# Nanobody mutations against ribosomal protein uL22

The target is bacterial large ribosomal subunit protein uL22: MEAKAIARYVRVSPRKARIVIDLIRGKSVPAAREILQFSDRAIAEVVAKTLNSAVANAENQHHVRPETLIVKAAFADEGPTLKRIRPRAKGSASRIRKRTSHITIIVAPREEA

Starting nanobody (numbered sequentially): QVQLVESGGGLVQAGGSLRLSCAASGYTSGIDLMGWFRQAPGKEREGVAAMIIRSGITLYADSVKGRFTISRDKGKNTVYLQMDSLKPEDTATYYCAAHVPYPYEPDKFHWGQGTQVTVSS

Modelled complex:
Amino acid sequence: MEAKAIARYVRVSPRKARIVIDLIRGKSVPAAREILQFSDRAIAEVVAKTLNSAVANAENQHHVRPETLIVKAAFADEGPTLKRIRPRAKGSASRIRKRTSHITIIVAPREEA
Amino acid sequence: QVQLVESGGGLVQAGGSLRLSCAASGYTSGIDLMGWFRQAPGKEREGVAAMIIRSGITLYADSVKGRFTISRDKGKNTVYLQMDSLKPEDTATYYCAAHVPYPYEPDKFHWGQGTQVTVSS
Repeated sequence: MEAKAIARYVRVSPRKARIVIDLIRGKSVPAAREILQFSDRAIAEVVAKTLNSAVANAENQHHVRPETLIVKAAFADEGPTLKRIRPRAKGSASRIRKRTSHITIIVAPREEA
Repeated sequence: QVQLVESGGGLVQAGGSLRLSCAASGYTSGIDLMGWFRQAPGKEREGVAAMIIRSGITLYADSVKGRFTISRDKGKNTVYLQMDSLKPEDTATYYCAAHVPYPYEPDKFHWGQGTQVTVSS
């Protein structure tokens, strides 16, 4: 049993997202929530919303309590690079590139050893 | 069992500084993260700063970035929180916390008793 949520087109680079995601991978849902309080607010909010969505999916689809769940998988894929052209004086233009990410979180009950 | 003892709290004027210490003892070999939370009366507990023990990477809440610094003694299970440019809104009970991952213990945080920090205007 497992439940998944994906946040697509997050305006954070995959590298920055992975720092936070690596901290919560393998942690219980309550522990992951505590860990997220230490992170950069923008990244932490997106990751927490994604985690909460995965937990809600697990509750709704499989009728499990959140405290029994762990973060079974968490990863960030590179999304599209957003490209903008800003007009500049004297007829030149510059490109602005913003990396995006797709963040996936999968929760499941802790398997017995 | 992990045991955590905080010290260094007190009363300080706004703009002042304090340094909190947290010593971990007992069964410390599995700690993967140590850090600080705080809770003001009538508010939810919030994270302040943390350190990933293996890598030394530090993490800060936005509200304290640039003012607070987490550090540790090498070779010891002691972390410190240097708090500079203190504001009245920093007034809270500060708790040291340590995370021990499965399988040594249930995957949860261990908490100290807390030390009071009061910042007067």

All structures and binding effects here, however plausible, are computed and not measured.

## p.Ala50Gly + p.His99Leu

The nanobody's Ala50 (CDR2) rests on target Phe38, and its His99 (CDR3) on target Lys27. The pair is predicted to be tolerated, with no clear gain, so the starting design remains the incumbent, the best so far. Leu99 keeps the Lys27 contact, Gly50 only grazes Phe38, and binder Asp62 loses a hydrogen bond to target Arg41's backbone. Neither original side chain seems essential.

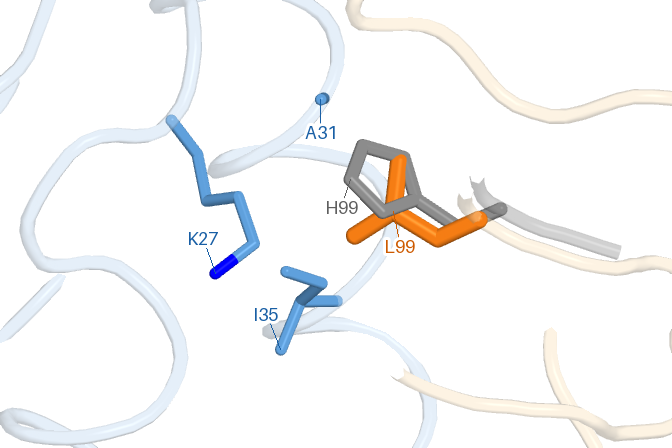
p.His99Leu near target Lys27, Ala31 and Ile35, with the old side chain gray, the new one orange and target residues blue. Throughout, dashed lines are the polar contacts of just the one model drawn; the text counts only contacts that most of the models share.

## p.Asp32Arg + p.Leu33Ile

In CDR1, Asp32 forms a salt bridge with target Lys27, while Leu33 just brushes target Phe38. This mutant comes out far behind in the prediction. It has no reliable docked position, plausibly because arginine puts a positive charge opposite the lysine, though the two mutations are not separated.

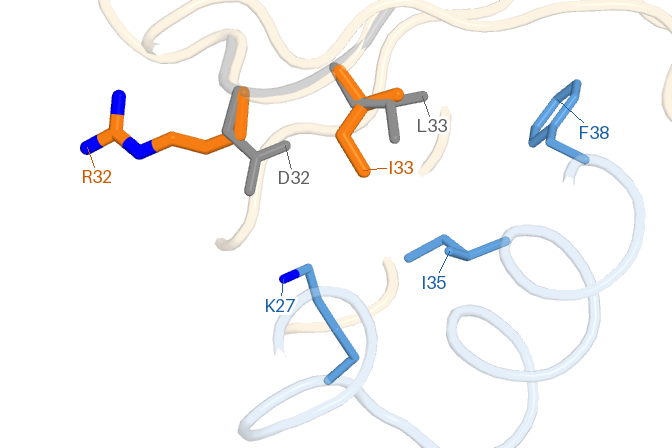
p.Asp32Arg + p.Leu33Ile overlaid on the incumbent's pose, with target Lys27, Ile35 and Phe38.

## p.Ile52Leu + p.Tyr102Phe

Ile52 (CDR2) leans on target Leu23, and Tyr102 (CDR3) on target Arg110. The prediction is essentially level, and the incumbent stays. Both replacements keep those contacts, suggesting that the tyrosine hydroxyl and the exact branching at 52 matter little.

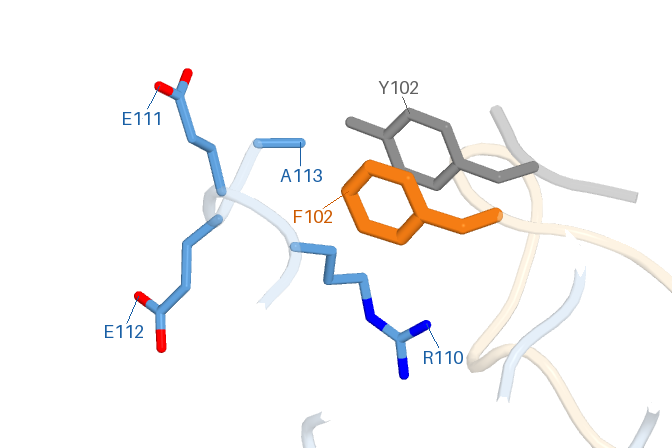
p.Tyr102Phe beside target Arg110 and Glu111.

## p.Leu59Tyr + p.Tyr102His

Leu59 (CDR2) spans target Leu23 and Phe38, and Tyr102 lies against target Arg110. Changing both is expected to hurt badly. The model cannot place this mutant with confidence. Tyrosine may be too bulky for the leucine's spot, and histidine offers the arginine a smaller, more polar ring.

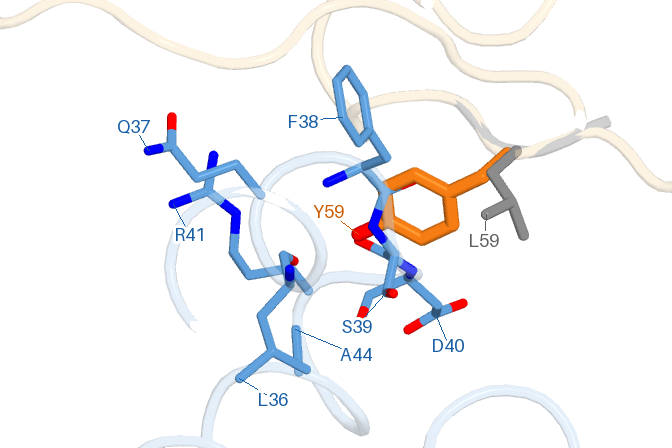
p.Leu59Tyr overlaid on the incumbent's pose, near target Gln37, Phe38 and Arg41.

## p.Leu33Ile + p.Ala50Ser

Both binder positions face target Phe38, Leu33 glancingly and Ala50 in direct contact. The combination is predicted to be damaging and is dropped. Its binding position is uncertain; one possibility is that the serine hydroxyl is poorly accommodated beside a nonpolar ring.

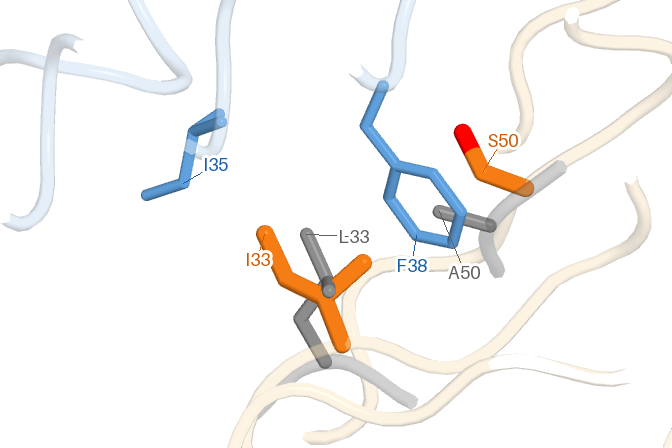
p.Leu33Ile + p.Ala50Ser with target Ile35 and Phe38.

## p.Leu59His + p.Tyr102Ser

These mutations replace the leucine touching target Leu23 and Phe38 and the ring touching target Arg110. The mutant trails the incumbent by a wide predicted margin. No dependable complex emerges, perhaps because histidine is too polar for the hydrophobic patch and serine too short to cover the arginine.

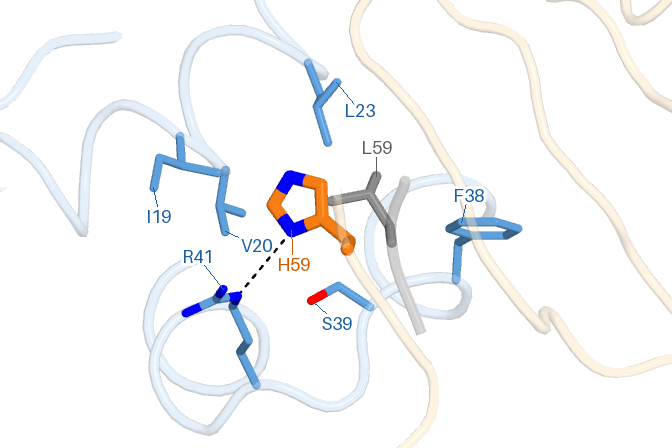
p.Leu59His near target Val20, Leu23 and Phe38.

## p.Ala50Trp + p.Asp107Trp

Ala50 sits against target Phe38. Asp107 (CDR3) contacts target Lys27, hydrogen-bonds with Ser28 and forms a salt bridge with Arg110. The two tryptophans are predicted to be severely damaging. With no trustworthy pose to inspect, crowding at 50 and the loss of the carboxylate at 107 are both reasonable explanations.

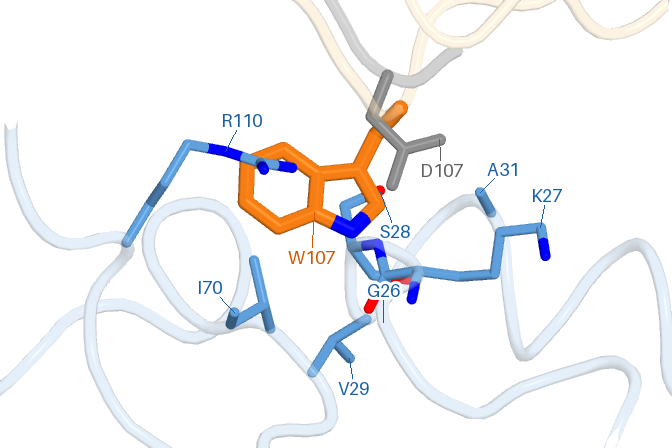
p.Asp107Trp overlaid on the incumbent's pose, with target Lys27, Ser28 and Arg110.

## p.Leu59Ile + p.Tyr102Arg

Leu59 covers target Leu23 and Phe38, while Tyr102 meets target Arg110. In the prediction this pair comes out a long way behind. The docking is unresolved. An arginine facing Arg110 could be repelled, so the loss cannot be pinned on isoleucine's different shape.

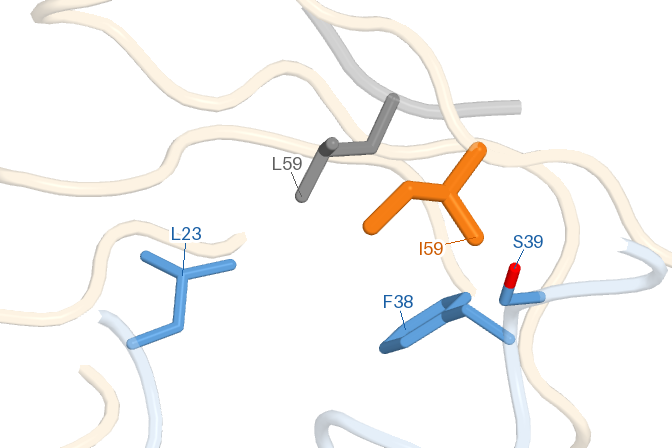
p.Leu59Ile with target Leu23, Phe38 and Ser39.

## p.Asp107Asn + p.Phe109Trp

Asp107 links to target Ser28 and Arg110, and Phe109 (CDR3) nestles against the helix carrying target Ala31, Glu34 and Ile35. These mutations are expected to hurt. The complex is not reliably modelled. Asparagine can still hydrogen-bond but lacks the charge, and tryptophan may overfill the space on the helix.

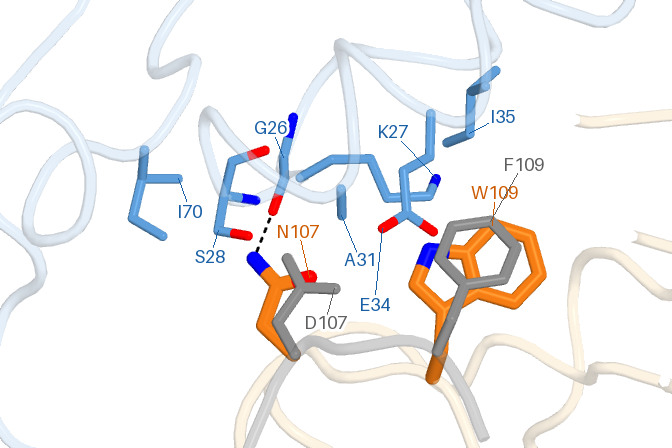
p.Asp107Asn + p.Phe109Trp near target Ser28, Ala31, Glu34 and Ile35.

## p.Tyr102Gln + p.Phe109His

Two CDR3 rings change, Tyr102 on target Arg110 and Phe109 on target Ala31, Glu34 and Ile35. The result is predicted to be highly damaging. The mutant finds no convincing placement, probably because the more polar replacements give up nonpolar contact surface.

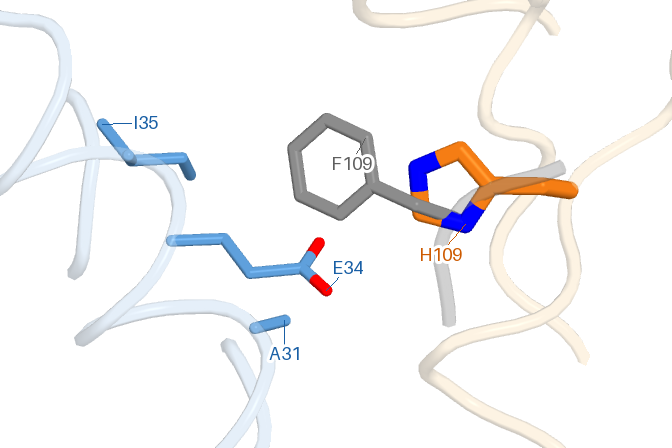
p.Phe109His against target Ala31, Glu34 and Ile35.

## p.Leu33Gly + p.Phe109Glu

Leu33 scarcely reaches target Phe38, whereas Phe109 lies on target Ala31, Glu34 and Ile35. Expect this pair to hurt a great deal, according to the prediction. Its pose is undetermined. Glutamate would bring a negative charge next to Glu34, and glycine may loosen CDR1.

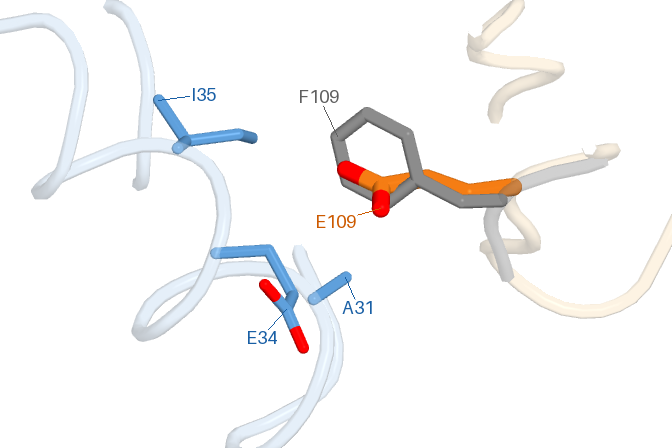
p.Phe109Glu overlaid on the incumbent's pose, with target Ala31, Glu34 and Ile35.

## p.Leu59Tyr + p.Asp107Ser

Leu59 supplies hydrophobic contact with target Leu23 and Phe38, and Asp107 polar bonds with target Ser28 and Arg110. The mutant comes out well behind in the prediction and lacks a settled binding position. Both mutants carrying Tyr59 now fare poorly, but serine's missing charge could also account for this one.

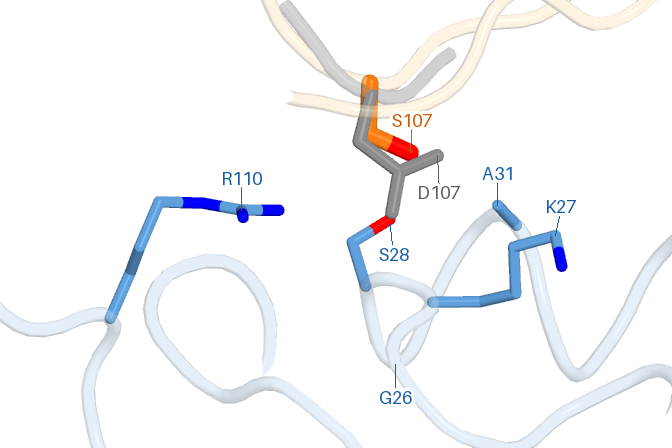
p.Asp107Ser overlaid on the incumbent's pose, near target Lys27, Ser28 and Arg110.

## p.Tyr102Arg + p.Asp107Tyr

Both original residues engage target Arg110, Tyr102 by packing and Asp107 by charge. A large loss is predicted. No firm geometry is available, but removing an acid and adding a base plausibly makes CDR3 a poor partner for target Lys27 and Arg110.

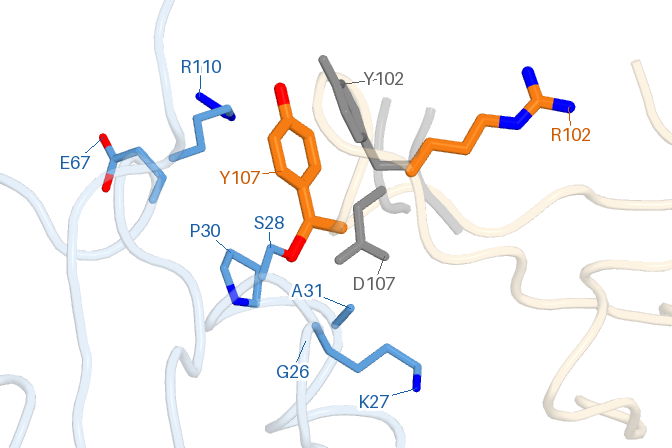
p.Tyr102Arg + p.Asp107Tyr with target Lys27, Ser28 and Arg110.

## p.His99Gln + p.Asp107Leu

His99 and Asp107 both touch target Lys27, and the aspartate also bonds with target Ser28 and Arg110. This combination is expected to hurt substantially. The model offers no secure pose. Position 99 has already accepted one substitution, so suspicion falls more on Leu107, whose side chain makes no polar bonds.

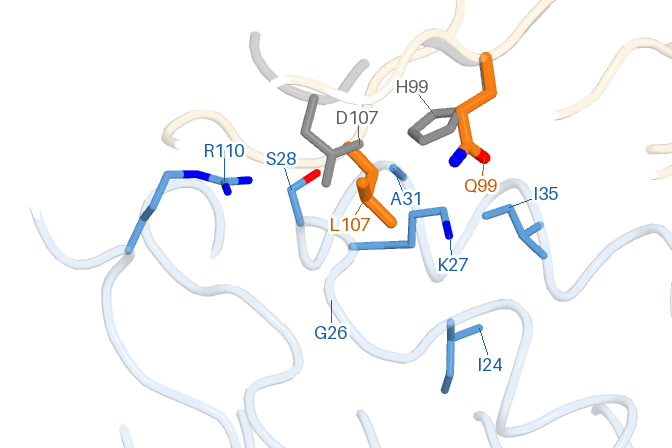
p.His99Gln + p.Asp107Leu overlaid on the incumbent's pose, with target Lys27, Ser28 and Arg110.

## p.Tyr102Ile + p.Asp107Asn

Tyr102 rests on target Arg110, the salt-bridge partner of Asp107. The prediction puts this mutant far behind, without a credible complex. It does worse than the earlier Asn107 mutant, which hints that losing the ring at 102 adds a cost, although that mutant also carries Trp109.

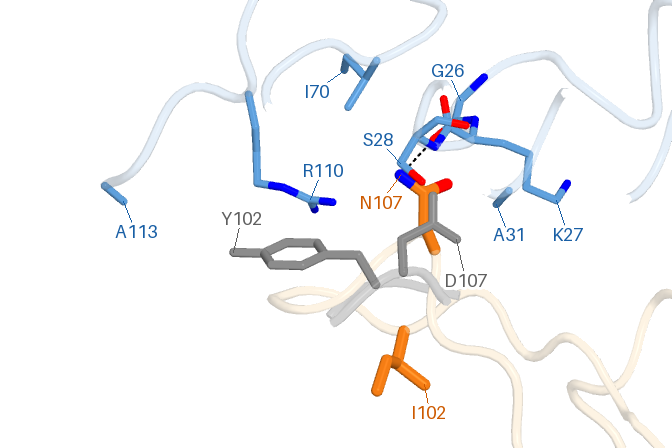
p.Tyr102Ile + p.Asp107Asn near target Lys27, Ser28 and Arg110.

## p.His99Leu + p.Pro103Arg

His99 contacts target Lys27, while Pro103 (CDR3) has no consistent target partner. The pair is predicted to be advantageous and becomes the incumbent.

Leu99 reaches target Ala31 as well as Lys27, and Arg103 hydrogen-bonds to target Arg110 through its own backbone. Unlike proline, arginine has a backbone NH, so the benefit may come from the main chain more than the charge. Meanwhile, binder Asp32 and Asp107 lose their Lys27 contacts, and Tyr102 stops packing on Arg110. Leu99 brought no gain alongside Gly50, which points toward Arg103 without isolating it.

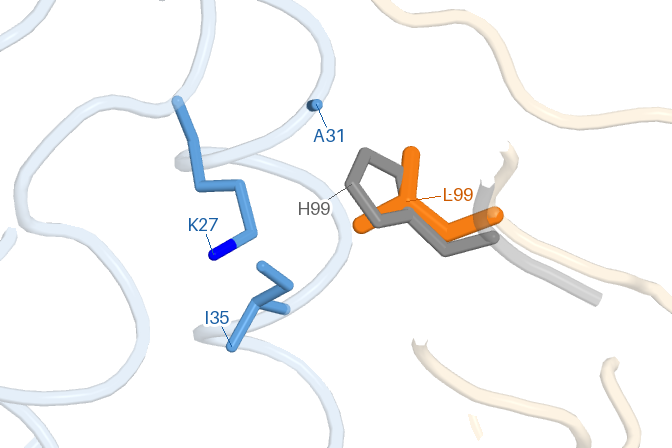
p.His99Leu with target Lys27, Ala31 and Ile35.

## p.Ile52Ala + p.Tyr104His

On the new incumbent, Ile52 lies against target Leu23, and Tyr104 (CDR3) only skims target Arg110. This mutant comes out far ahead in the prediction, and both mutations are kept.

Ala52 now hardly reaches Leu23, and His104 has no lasting contact, so their own contacts do not explain the gain. Elsewhere, binder Phe37 packs on target Gln37, binder Ala61 makes a backbone-to-backbone hydrogen bond with target Phe38, and Tyr102 returns to Arg110, while Phe109 leaves target Ala31. Smaller side chains may let the nanobody settle into a better fit.

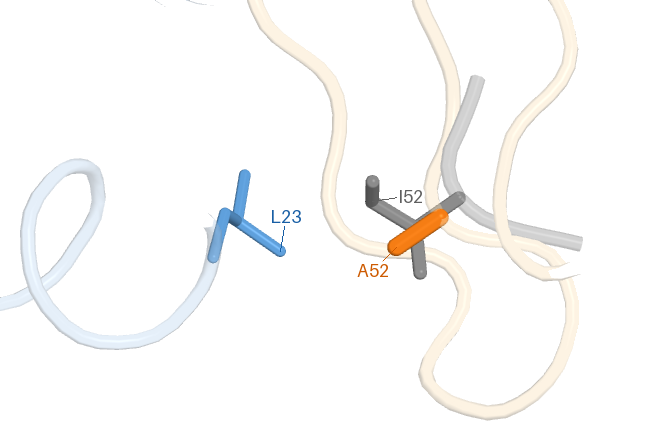
p.Ile52Ala beside target Leu23.

## p.Leu33Ile + p.Ala50Gly

In the incumbent, Leu33 lightly touches target Ile35 and Phe38, and Ala50 presses on Phe38. The pair is expected to help and is carried forward.

Ile33 now packs on Ile35, while Gly50 retains only a glancing contact with Phe38. Binder Leu99 gains contact with target Ala31, and the backbones of Tyr102 and Arg103 hydrogen-bond to target Arg110. Tyr102's packing there is lost, as is a salt bridge from binder Lys65 to target Asp40. Isoleucine's branching may suit the helix, but both earlier Ile33 mutants fell behind, so any benefit probably depends on its companions.

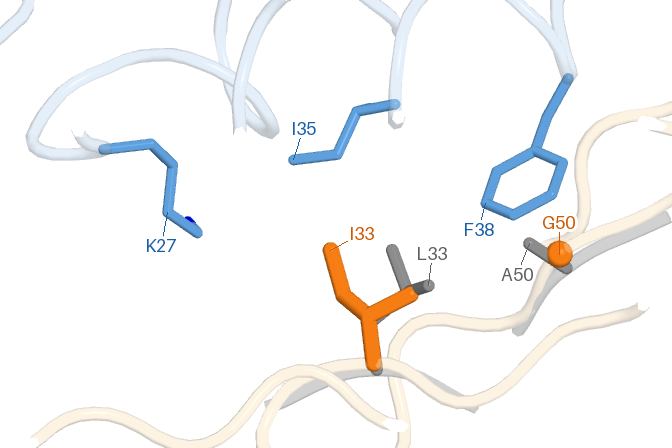
p.Leu33Ile + p.Ala50Gly with target Lys27, Ile35 and Phe38.

## What uL22 wants from a binder

The best design is p.Leu33Ile + p.Ala50Gly + p.Ile52Ala + p.His99Leu + p.Pro103Arg + p.Tyr104His, with a confidently modelled interface and a large predicted advantage over the start.

Final sequence: QVQLVESGGGLVQAGGSLRLSCAASGYTSGIDIMGWFRQAPGKEREGVAGMAIRSGITLYADSVKGRFTISRDKGKNTVYLQMDSLKPEDTATYYCAALVPYRHEPDKFHWGQGTQVTVSS

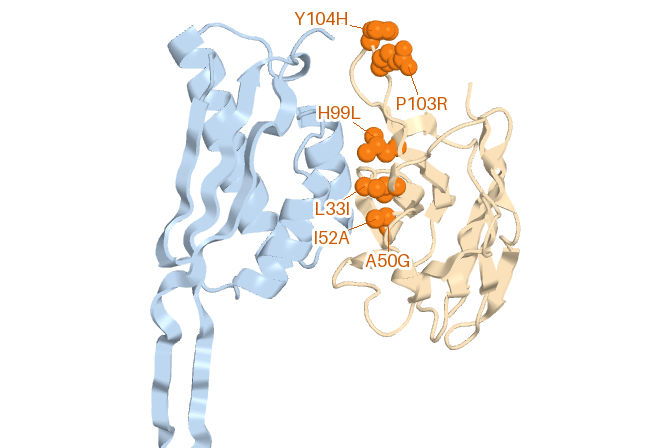
The final complex, with the target pale blue, the binder pale orange and side chains that differ from the start as orange spheres.

The predictions favor hydrophobic coverage of the target's helices: binder Leu59 on Leu23 and Phe38, Phe109 on Ala31, Glu34 and Ile35, Ile33 on Ile35, and Leu99 on Ala31 and neighboring Lys27. Small residues suit binder positions 50 and 52. The framework contributes too, with Phe37 on target Glu34, Gln37 and Phe38, and the backbones of Gly47, Tyr60 and Ala61 bonding to target Gln37 or Phe38.

Among polar contacts, the final model pairs binder Asp32 with target Lys27, binder Arg45 with target Glu34, and binder Asp107 with target Ser28. Target Arg110 is held by backbone hydrogen bonds from binder Tyr102, Arg103 and Glu105, which argues against proline at 103.

The predictions favor leaving binder Leu59, Asp107 and Phe109 alone, keeping tyrosine or phenylalanine at 102, and avoiding a positive charge at 32 or a bulky or polar side chain at 50. Every mutant carries two mutations, so these single-position preferences remain inferences.